Minibinder design against the bacterial ATP-dependent Clp protease proteolytic subunit

The target is the proteolytic subunit of a bacterial ATP-dependent Clp protease: MYNPTVIDNNGKSERAYDIYSRLLKDRIIFVGTAIDETVANSIIAQLLYLEAEDPEKDIIMYINSPGGSVTDGMAIYDTMNYIKPDVQTVCVGQAASMGAFLLAAGAKGKRFALENSRIMIHQPLISGGLKGQATDISIHANELLKIKDRLAELLAKNTGKTKEQILRDTERDNYLSSEEAVNYGLIDSVFRR

The starting design is a 63-residue minibinder: MEYSQADFDLMVRILERYGYPEFMIERIREAYRAGQESFKRWLWKNIPNLILRELVRAVEEAR

In silico complex, binder last:
Amino acid sequence: MYNPTVIDNNGKSERAYDIYSRLLKDRIIFVGTAIDETVANSIIAQLLYLEAEDPEKDIIMYINSPGGSVTDGMAIYDTMNYIKPDVQTVCVGQAASMGAFLLAAGAKGKRFALENSRIMIHQPLISGGLKGQATDISIHANELLKIKDRLAELLAKNTGKTKEQILRDTERDNYLSSEEAVNYGLIDSVFRR
Amino acid sequence: MEYSQADFDLMVRILERYGYPEFMIERIREAYRAGQESFKRWLWKNIPNLILRELVRAVEEAR
């Protein structure tokens, strides 16, 4: 991954940062990839670090993600709600699946997308299918249904929709423009200049 | 530094161009009415540093 170095001059000294460290100094966290445990632990560490730096000032989370692991996405989600500062969310490019879930989880009034963002919601799935004895498949399927129900409940809370409406609207891949996402309650406004 | 009504009006115009929703703009108006310290604290808490720098620069250039 290309990681540019930037020079920060505060009038007293010069300091070199990689670009993401420099953005973090401004309380910016970037969710720029698919979500797995490595990404989630990094984001969680950054959230905790920023809370320790200032428990009051807002954190800004930019999201450009196809989604990923539900477990890892939920770990980020819970941390966003656990810490004291508000987390603002901004979609750039795309926010799909768990990416959309995190986008909608931003502080109310502080959830945004750029004009040409693509937002997609759908129910959770198991990549690669299920295998094993009938009992094993049943155990995994039942766990998936519980996860689906919980995610729909939380998304309903964050959009102002009913859980039943969320379940209908996430039965299949449901793509929304930035403006459609405002109308649906996933975000609060489209950022322009 | 104290922000005049003209300074405040300029900041609001910039935030509106960004797309901040009306209830957030109303909250910033309330903070401004409460006093300079309240207004500065509200901006620091709620507005990202990159946008804050733009607001300050715009006010300084307008003066």
């Amino acid at each position: 991954m290309y990681n540019p170095t930037v020079i920060d001059n505060n009038g007293k000294s010069e300091r070199a940062y990689d670009i993401y460290s420099r953005l973090l100094k401004d309380r910016i966290i970037f969710v720029g990839t698919a979500i797995d445990e490595t990404v989630a632990n990094s984001i969680i560490a950054q959230l905790l670090y920023l809370e320790a730096e200032d428990p009051e000032k807002d954190i800004i989370m930019y999201i450009n993600s196809p989604g990923g692991s539900v477990t890892d996405g939920m770990a980020i989600y819970d941390t966003m709600n656990y810490i004291k500062p508000d987390v603002q969310t901004v979609c750039v490019g795309q926010a799909a699946s768990m990416g959309a879930f995190l986008l909608a989880a931003g502080a109310k009034g502080k959830r945004f997308a750029l004009e040409n963002s693509r937002i997609m919601i759908h129910q959770p799935l198991i990549s690669g299918g299920l295998k094993g004895q009938a009992t094993d498949i049943s155990i995994h399927a039942n766990e998936l249904l519980k996860i689906k129900d919980r995610l729909a409940e939380l998304l309903a809370k964050n959009t102002g929709k009913t859980k039943e409406q969320i379940l209908r609207d996430t039965e299949r891949d449901n793509y929304l423009s930035s403006e459609e996402a405002v109308n649906y309650g996933l975000i609060d406004s489209v950022f322009r200049r | 530094m104290e922000y005049s009504q003209a300074d405040f009006d300029l900041m609001v115009r910039i935030l509106e161009r960004y797309g901040y929703p009306e209830f957030m703009i109303e909250r910033i108006r309330e903070a401004y009415r409460a006093g300079q310290e309240s207004f500065k604290r509200w901006l620091w808490k709620n507005i990202p540093n990159l946008i804050l720098r733009e607001l300050v620069r715009a006010v300084e250039e307008a003066r």

All structures and binding outcomes described here are computed predictions, not measurements.

The first design changes binder Trp44, in helix 3, to Tyr, and predicted binding improves over the start. Both rings rest against target Lys57, and a backbone hydrogen bond to that residue persists. Tyr adds a hydrogen bond to target Asp54, so its hydroxyl probably suits this charged loop. Binder Ile47 also gains a backbone hydrogen bond to Lys57. This becomes the working design.

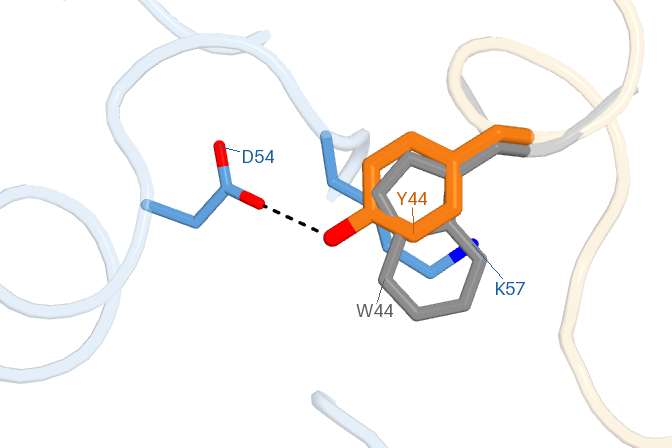
Tyr replaces Trp44 near target Asp54 and Lys57, with the old side chain gray, the new one orange and target residues blue. Each close-up shows one of several predicted models, with close polar atoms joined by dashes; the description keeps to bonds found in a majority of the models.

With binder Tyr44 mutated to Ala, predicted binding is severely impaired. No reliable complex emerges, so the new contacts are unknown. A methyl group presumably cannot cover target Lys57 as either aromatic ring does, or reach target Asp54. Tyr44 stays.

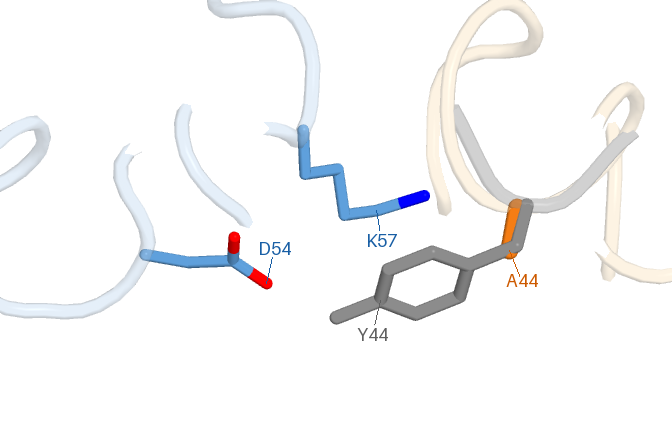
Tyr44 to Ala, with target Asp54 and Lys57.

The design changing Lys45 to His, in binder helix 3, is predicted to underperform the working design by a wide margin. His keeps the main-chain hydrogen bond with target Asp58 and leans on target Glu56, but loses the salt bridges to target Asp58 and Asp86. Shorter and mostly uncharged, it seems a poor partner for these carboxylates. Lys45 is retained.

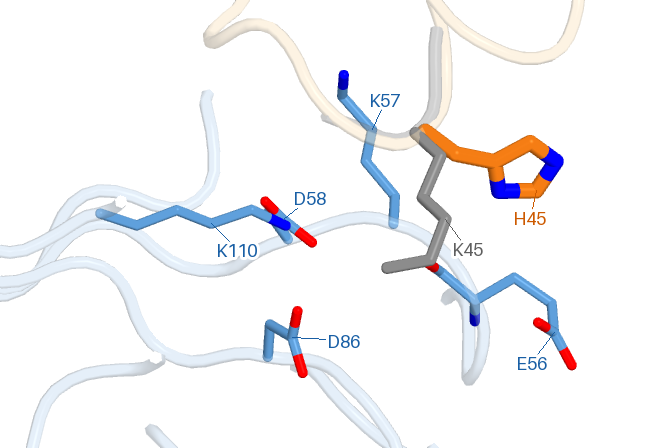
Lys45 to His, with target Glu56, Lys57, Asp58, Asp86 and Lys110.

Following Arg17 to Asp and Tyr18 to Met in helix 1, the binder is expected to bind more strongly. Met18 keeps the main-chain hydrogen bond with target Arg192 and still lies against target Arg193, though Tyr's hydrogen bond to Arg193 and contact with target Phe191 disappear. Binder Pro21 also leaves target Gly109. Asp17 only grazes the target arginines, but a negative charge may suit them better than a positive one. Neither mutation can be credited alone, and both are carried forward.

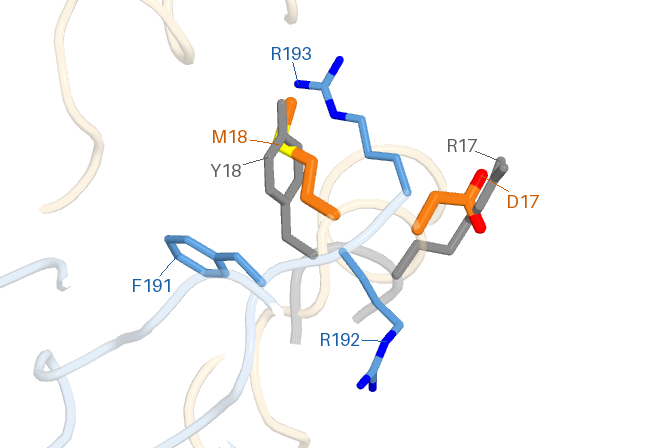
Arg17 to Asp and Tyr18 to Met, with target Phe191, Arg192 and Arg193.

Mutating Ile28 to Met, in binder helix 2, makes no appreciable difference to modelled complex formation. Neither side chain has a lasting contact with the target, which may explain the tolerance. Binder Pro21 settles against target Phe112 without evident benefit, and the working design keeps Ile28.

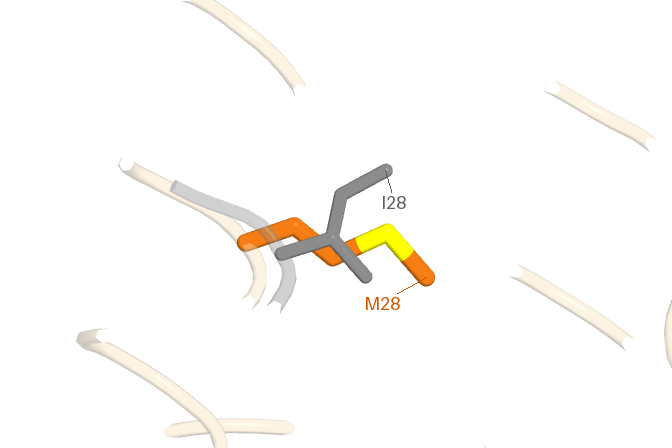
Ile28 to Met, with no target residue near enough to draw.

When Phe23 in binder helix 2 becomes Asn, predicted binding improves over the working design. Phe lies against target Gly109, whereas Asn has no persistent partner on the target, so the contacts do not explain the gain. A small polar residue may simply be easier to accommodate at the rim of the interface. Asn23 is adopted.

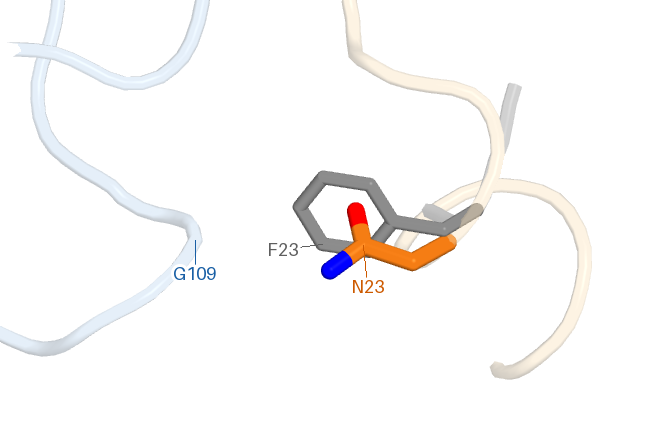
Phe23 to Asn, with target Gly109.

In the design combining Lys45 to His with Asn46 to His, computed binding is greatly impaired. Binder His46 preserves Asn's hydrogen bond to target Lys110 and the backbone bond to target Gln88, and adds a hydrogen bond to target Asp58. Binder His45 again trades its salt bridges for contact with target Glu56. That trade was costly alone and could account for this result, leaving the effect of His46 uncertain. Neither is kept.

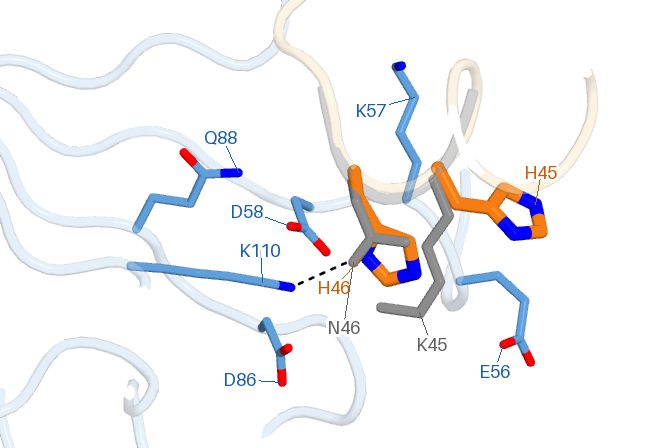
Lys45 to His and Asn46 to His, with target Glu56, Asp58, Asp86, Gln88 and Lys110.

The variant changing Asn49 to Trp, in binder helix 4, falls far short of the working design in predicted binding. Asn's small amide, both a donor and an acceptor, hydrogen bonds to target Asp26 and Lys57. With Trp, the binder cannot be placed with confidence, perhaps because the bulky ring neither fits between these residues nor links them. Asn49 remains.

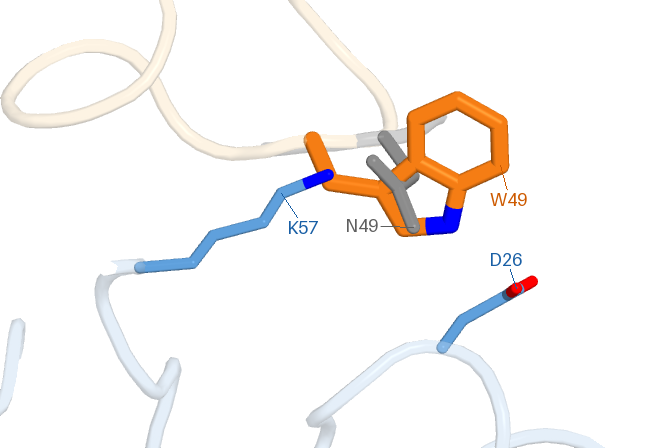
Asn49 to Trp, with target Asp26 and Lys57.

After Trp42 to Phe in helix 3 and Ile51 to Val in helix 4, the binder is predicted to hold the target more tightly. Neither position consistently touches the target before or after. Binder Arg27 now sits near target Lys110, a pairing of like charges that does not explain the gain. The smaller hydrophobic side chains might help the binder's own helices settle together. Both enter the working design.

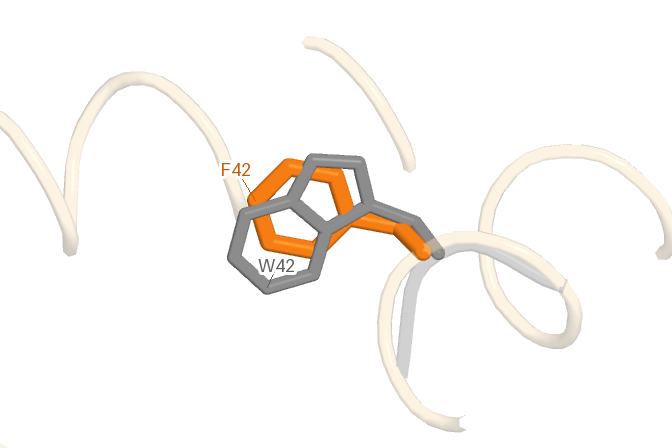
Trp42 to Phe, with no target residue close enough to show.

For Met18 to Arg together with Tyr44 to Trp, the predicted consequence is a loss of binding. Binder Arg18 keeps the main-chain bond with target Arg192 but brings positive charge beside target Arg193. Binder Trp44 lies against target Asp54, Glu56 and Lys57 without Tyr's hydrogen bond to Asp54. Both changes plausibly contribute, even though binder Arg41 gains a salt bridge to target Glu56 and binder Arg27 moves away from target Lys110. The pair is dropped.

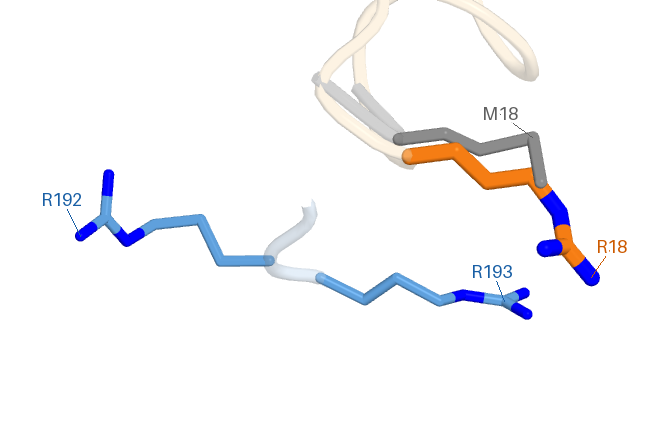
Met18 to Arg, with target Arg192 and Arg193.

Binder Lys45 to His is tried alone again, now in the updated working design, and predicted binding deteriorates. As before, His touches target Glu56 and holds the main-chain bond while forfeiting the salt bridges to target Asp58 and Asp86. The penalty is milder this time, for reasons the contacts do not reveal. Lys45 stays.

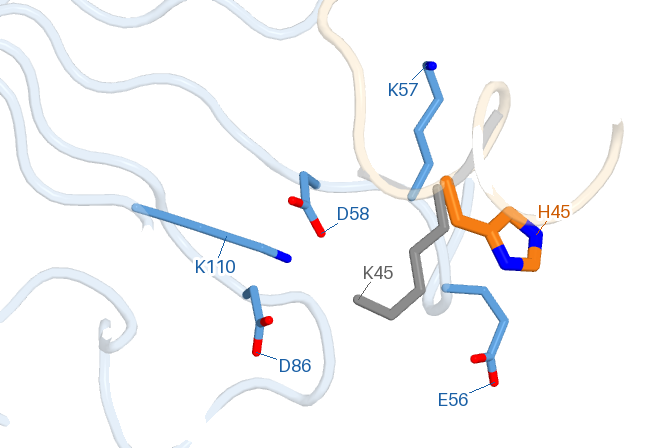
Lys45 to His, among target Glu56, Lys57, Asp58, Asp86 and Lys110.

With Arg53 to His and Glu54 to Ile in binder helix 4, modelled binding is sharply impaired. In the working design, Arg53 forms a salt bridge with target Asp26, despite nearby target Arg22, and Glu54 pairs with target Arg193. The variant has no dependable bound arrangement. Loss of these complementary charges is a likely cause, though their shares cannot be separated. Both mutations are discarded.

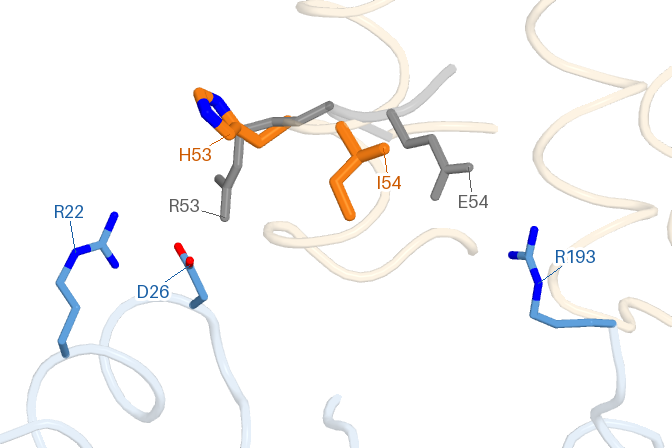
Arg53 to His and Glu54 to Ile, with target Arg22, Asp26 and Arg193.

The design carrying Lys45 to Tyr and Glu54 to Gln trails the working design badly in predicted binding. Binder Tyr45 hydrogen bonds to target Glu56 and rests on it and target Lys57, but lacks Lys's salt bridges. Binder Gln54 reaches target Arg193 through a hydrogen bond in place of a salt bridge. Neutral polar contacts appear not to make up for the charge pairs, and neither mutation is kept.

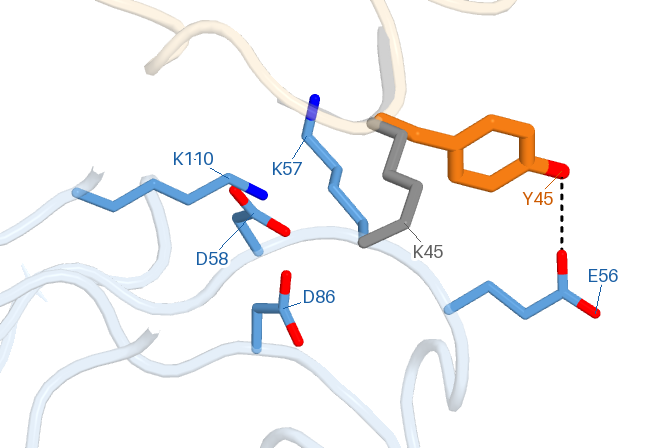
Lys45 to Tyr, with target Glu56, Lys57, Asp58, Asp86 and Lys110.

Following Tyr20 to Ser and Arg53 to Gln, the binder is expected to bind far more weakly. Tyr20, in the loop after helix 1, normally nestles against target Phe112 and Phe191. Ser is probably too small to cover that aromatic patch, and Gln has no charge to offer target Asp26. The variant's placement is too uncertain to show which matters more. The working design is unchanged.

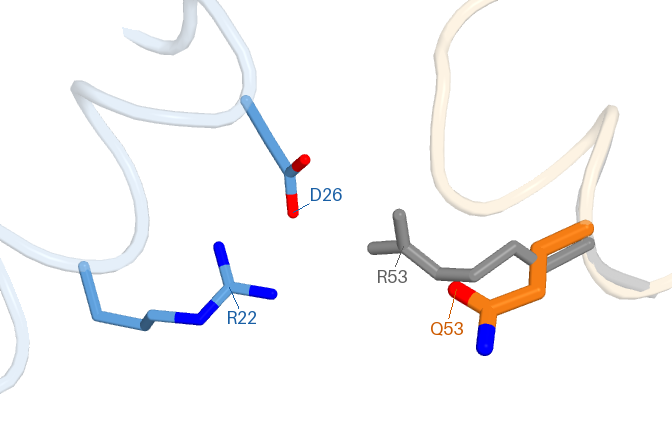
Arg53 to Gln, with the variant laid onto the earlier design's pose beside target Arg22 and Asp26.

Mutating binder Arg27, in helix 2, to Ser along with Glu54 to Ile brings a large predicted loss in complex formation. Ser removes a positive charge near target Lys110, Ile gives up the salt bridge to target Arg193, and neither stays in contact with the target. Binder Met18 also loses its main-chain bond to target Arg192, while binder Tyr20 and Met24 part from target Phe112 and Lys110, respectively. Glu54 may help anchor this whole side, although Ser27 could contribute to the loss. Both mutations are rejected.

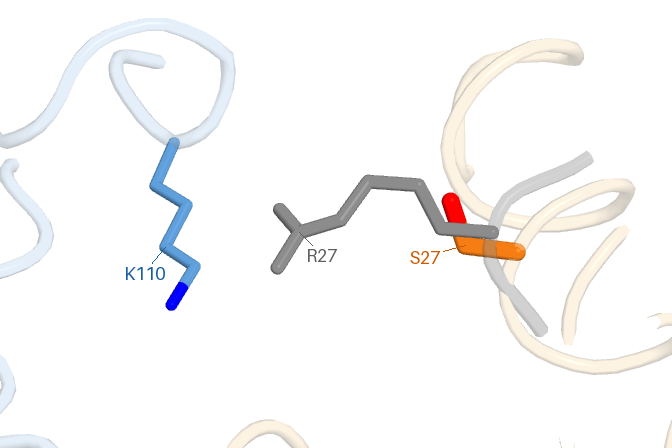
Arg27 to Ser, with target Lys110.

With binder Asn46 changed to Asp, predicted binding is heavily impaired. The backbone hydrogen bond to target Gln88 survives, and the hydrogen bond to target Lys110 becomes a salt bridge. However, the new carboxylate sits close to target Asp58. Since Asn and Asp are nearly the same shape, repulsion probably outweighs the added attraction. Asn46 is retained.

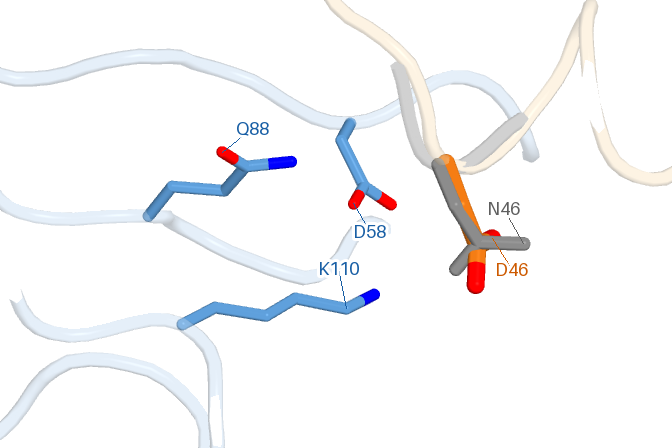
Asn46 to Asp, with target Asp58, Gln88 and Lys110.

The design with Asn46 to Lys and Asn49 to Phe greatly underperforms the working design in computed binding. It yields no trustworthy complex to inspect. Binder Lys46 might repel target Lys110, and binder Phe49, like Trp before it, would put a large ring where an amide links target Asp26 and Lys57. Neither is carried forward.

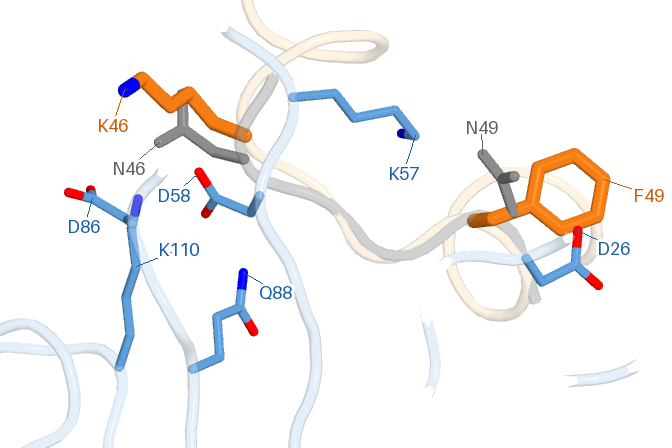
Asn46 to Lys and Asn49 to Phe, laid onto the earlier design's pose near target Asp26, Lys57, Asp58, Gln88 and Lys110.

The best design overall combines Arg17 to Asp, Tyr18 to Met, Phe23 to Asn, Trp42 to Phe, Trp44 to Tyr and Ile51 to Val. It is predicted to bind far better than the start, with a confidently modelled interface.

Its sequence is: MEYSQADFDLMVRILEDMGYPENMIERIREAYRAGQESFKRFLYKNIPNLVLRELVRAVEEAR

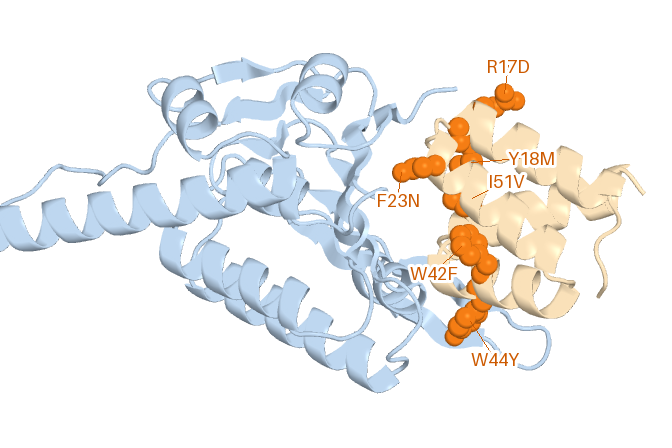
The whole final complex, with the target pale blue, the binder pale orange and side chains that differ from the start as orange spheres.

Against this target, the predictions favor a binder that matches local charges closely. Binder position 45 is best served by Lys, which reaches target Asp58 and Asp86. Position 44 favors an aromatic ring over target Lys57, preferably Tyr with its hydrogen bond to target Asp54. Positions 46 and 49 favor small neutral amides, the first bonding to target Lys110 and the second to target Asp26 and Lys57.

The predictions also support binder Arg53 opposite target Asp26, binder Glu54 opposite target Arg193, and binder Tyr20 on target Phe112 and Phe191, though these are tested only in paired mutations. Binder Met18 holds the backbone of target Arg192, and binder Pro48 and Leu50, both untested, supply hydrophobic contact with target Ile60 and Ile28.

The changes to avoid, by these predictions, are shrinking binder position 44 to Ala, removing the charge at 45, placing an acid at 46 and putting a large ring at 49. Less certainly, they also disfavor neutralizing 53 or 54, shrinking 20 and placing a positive charge at 18, beside target Arg193.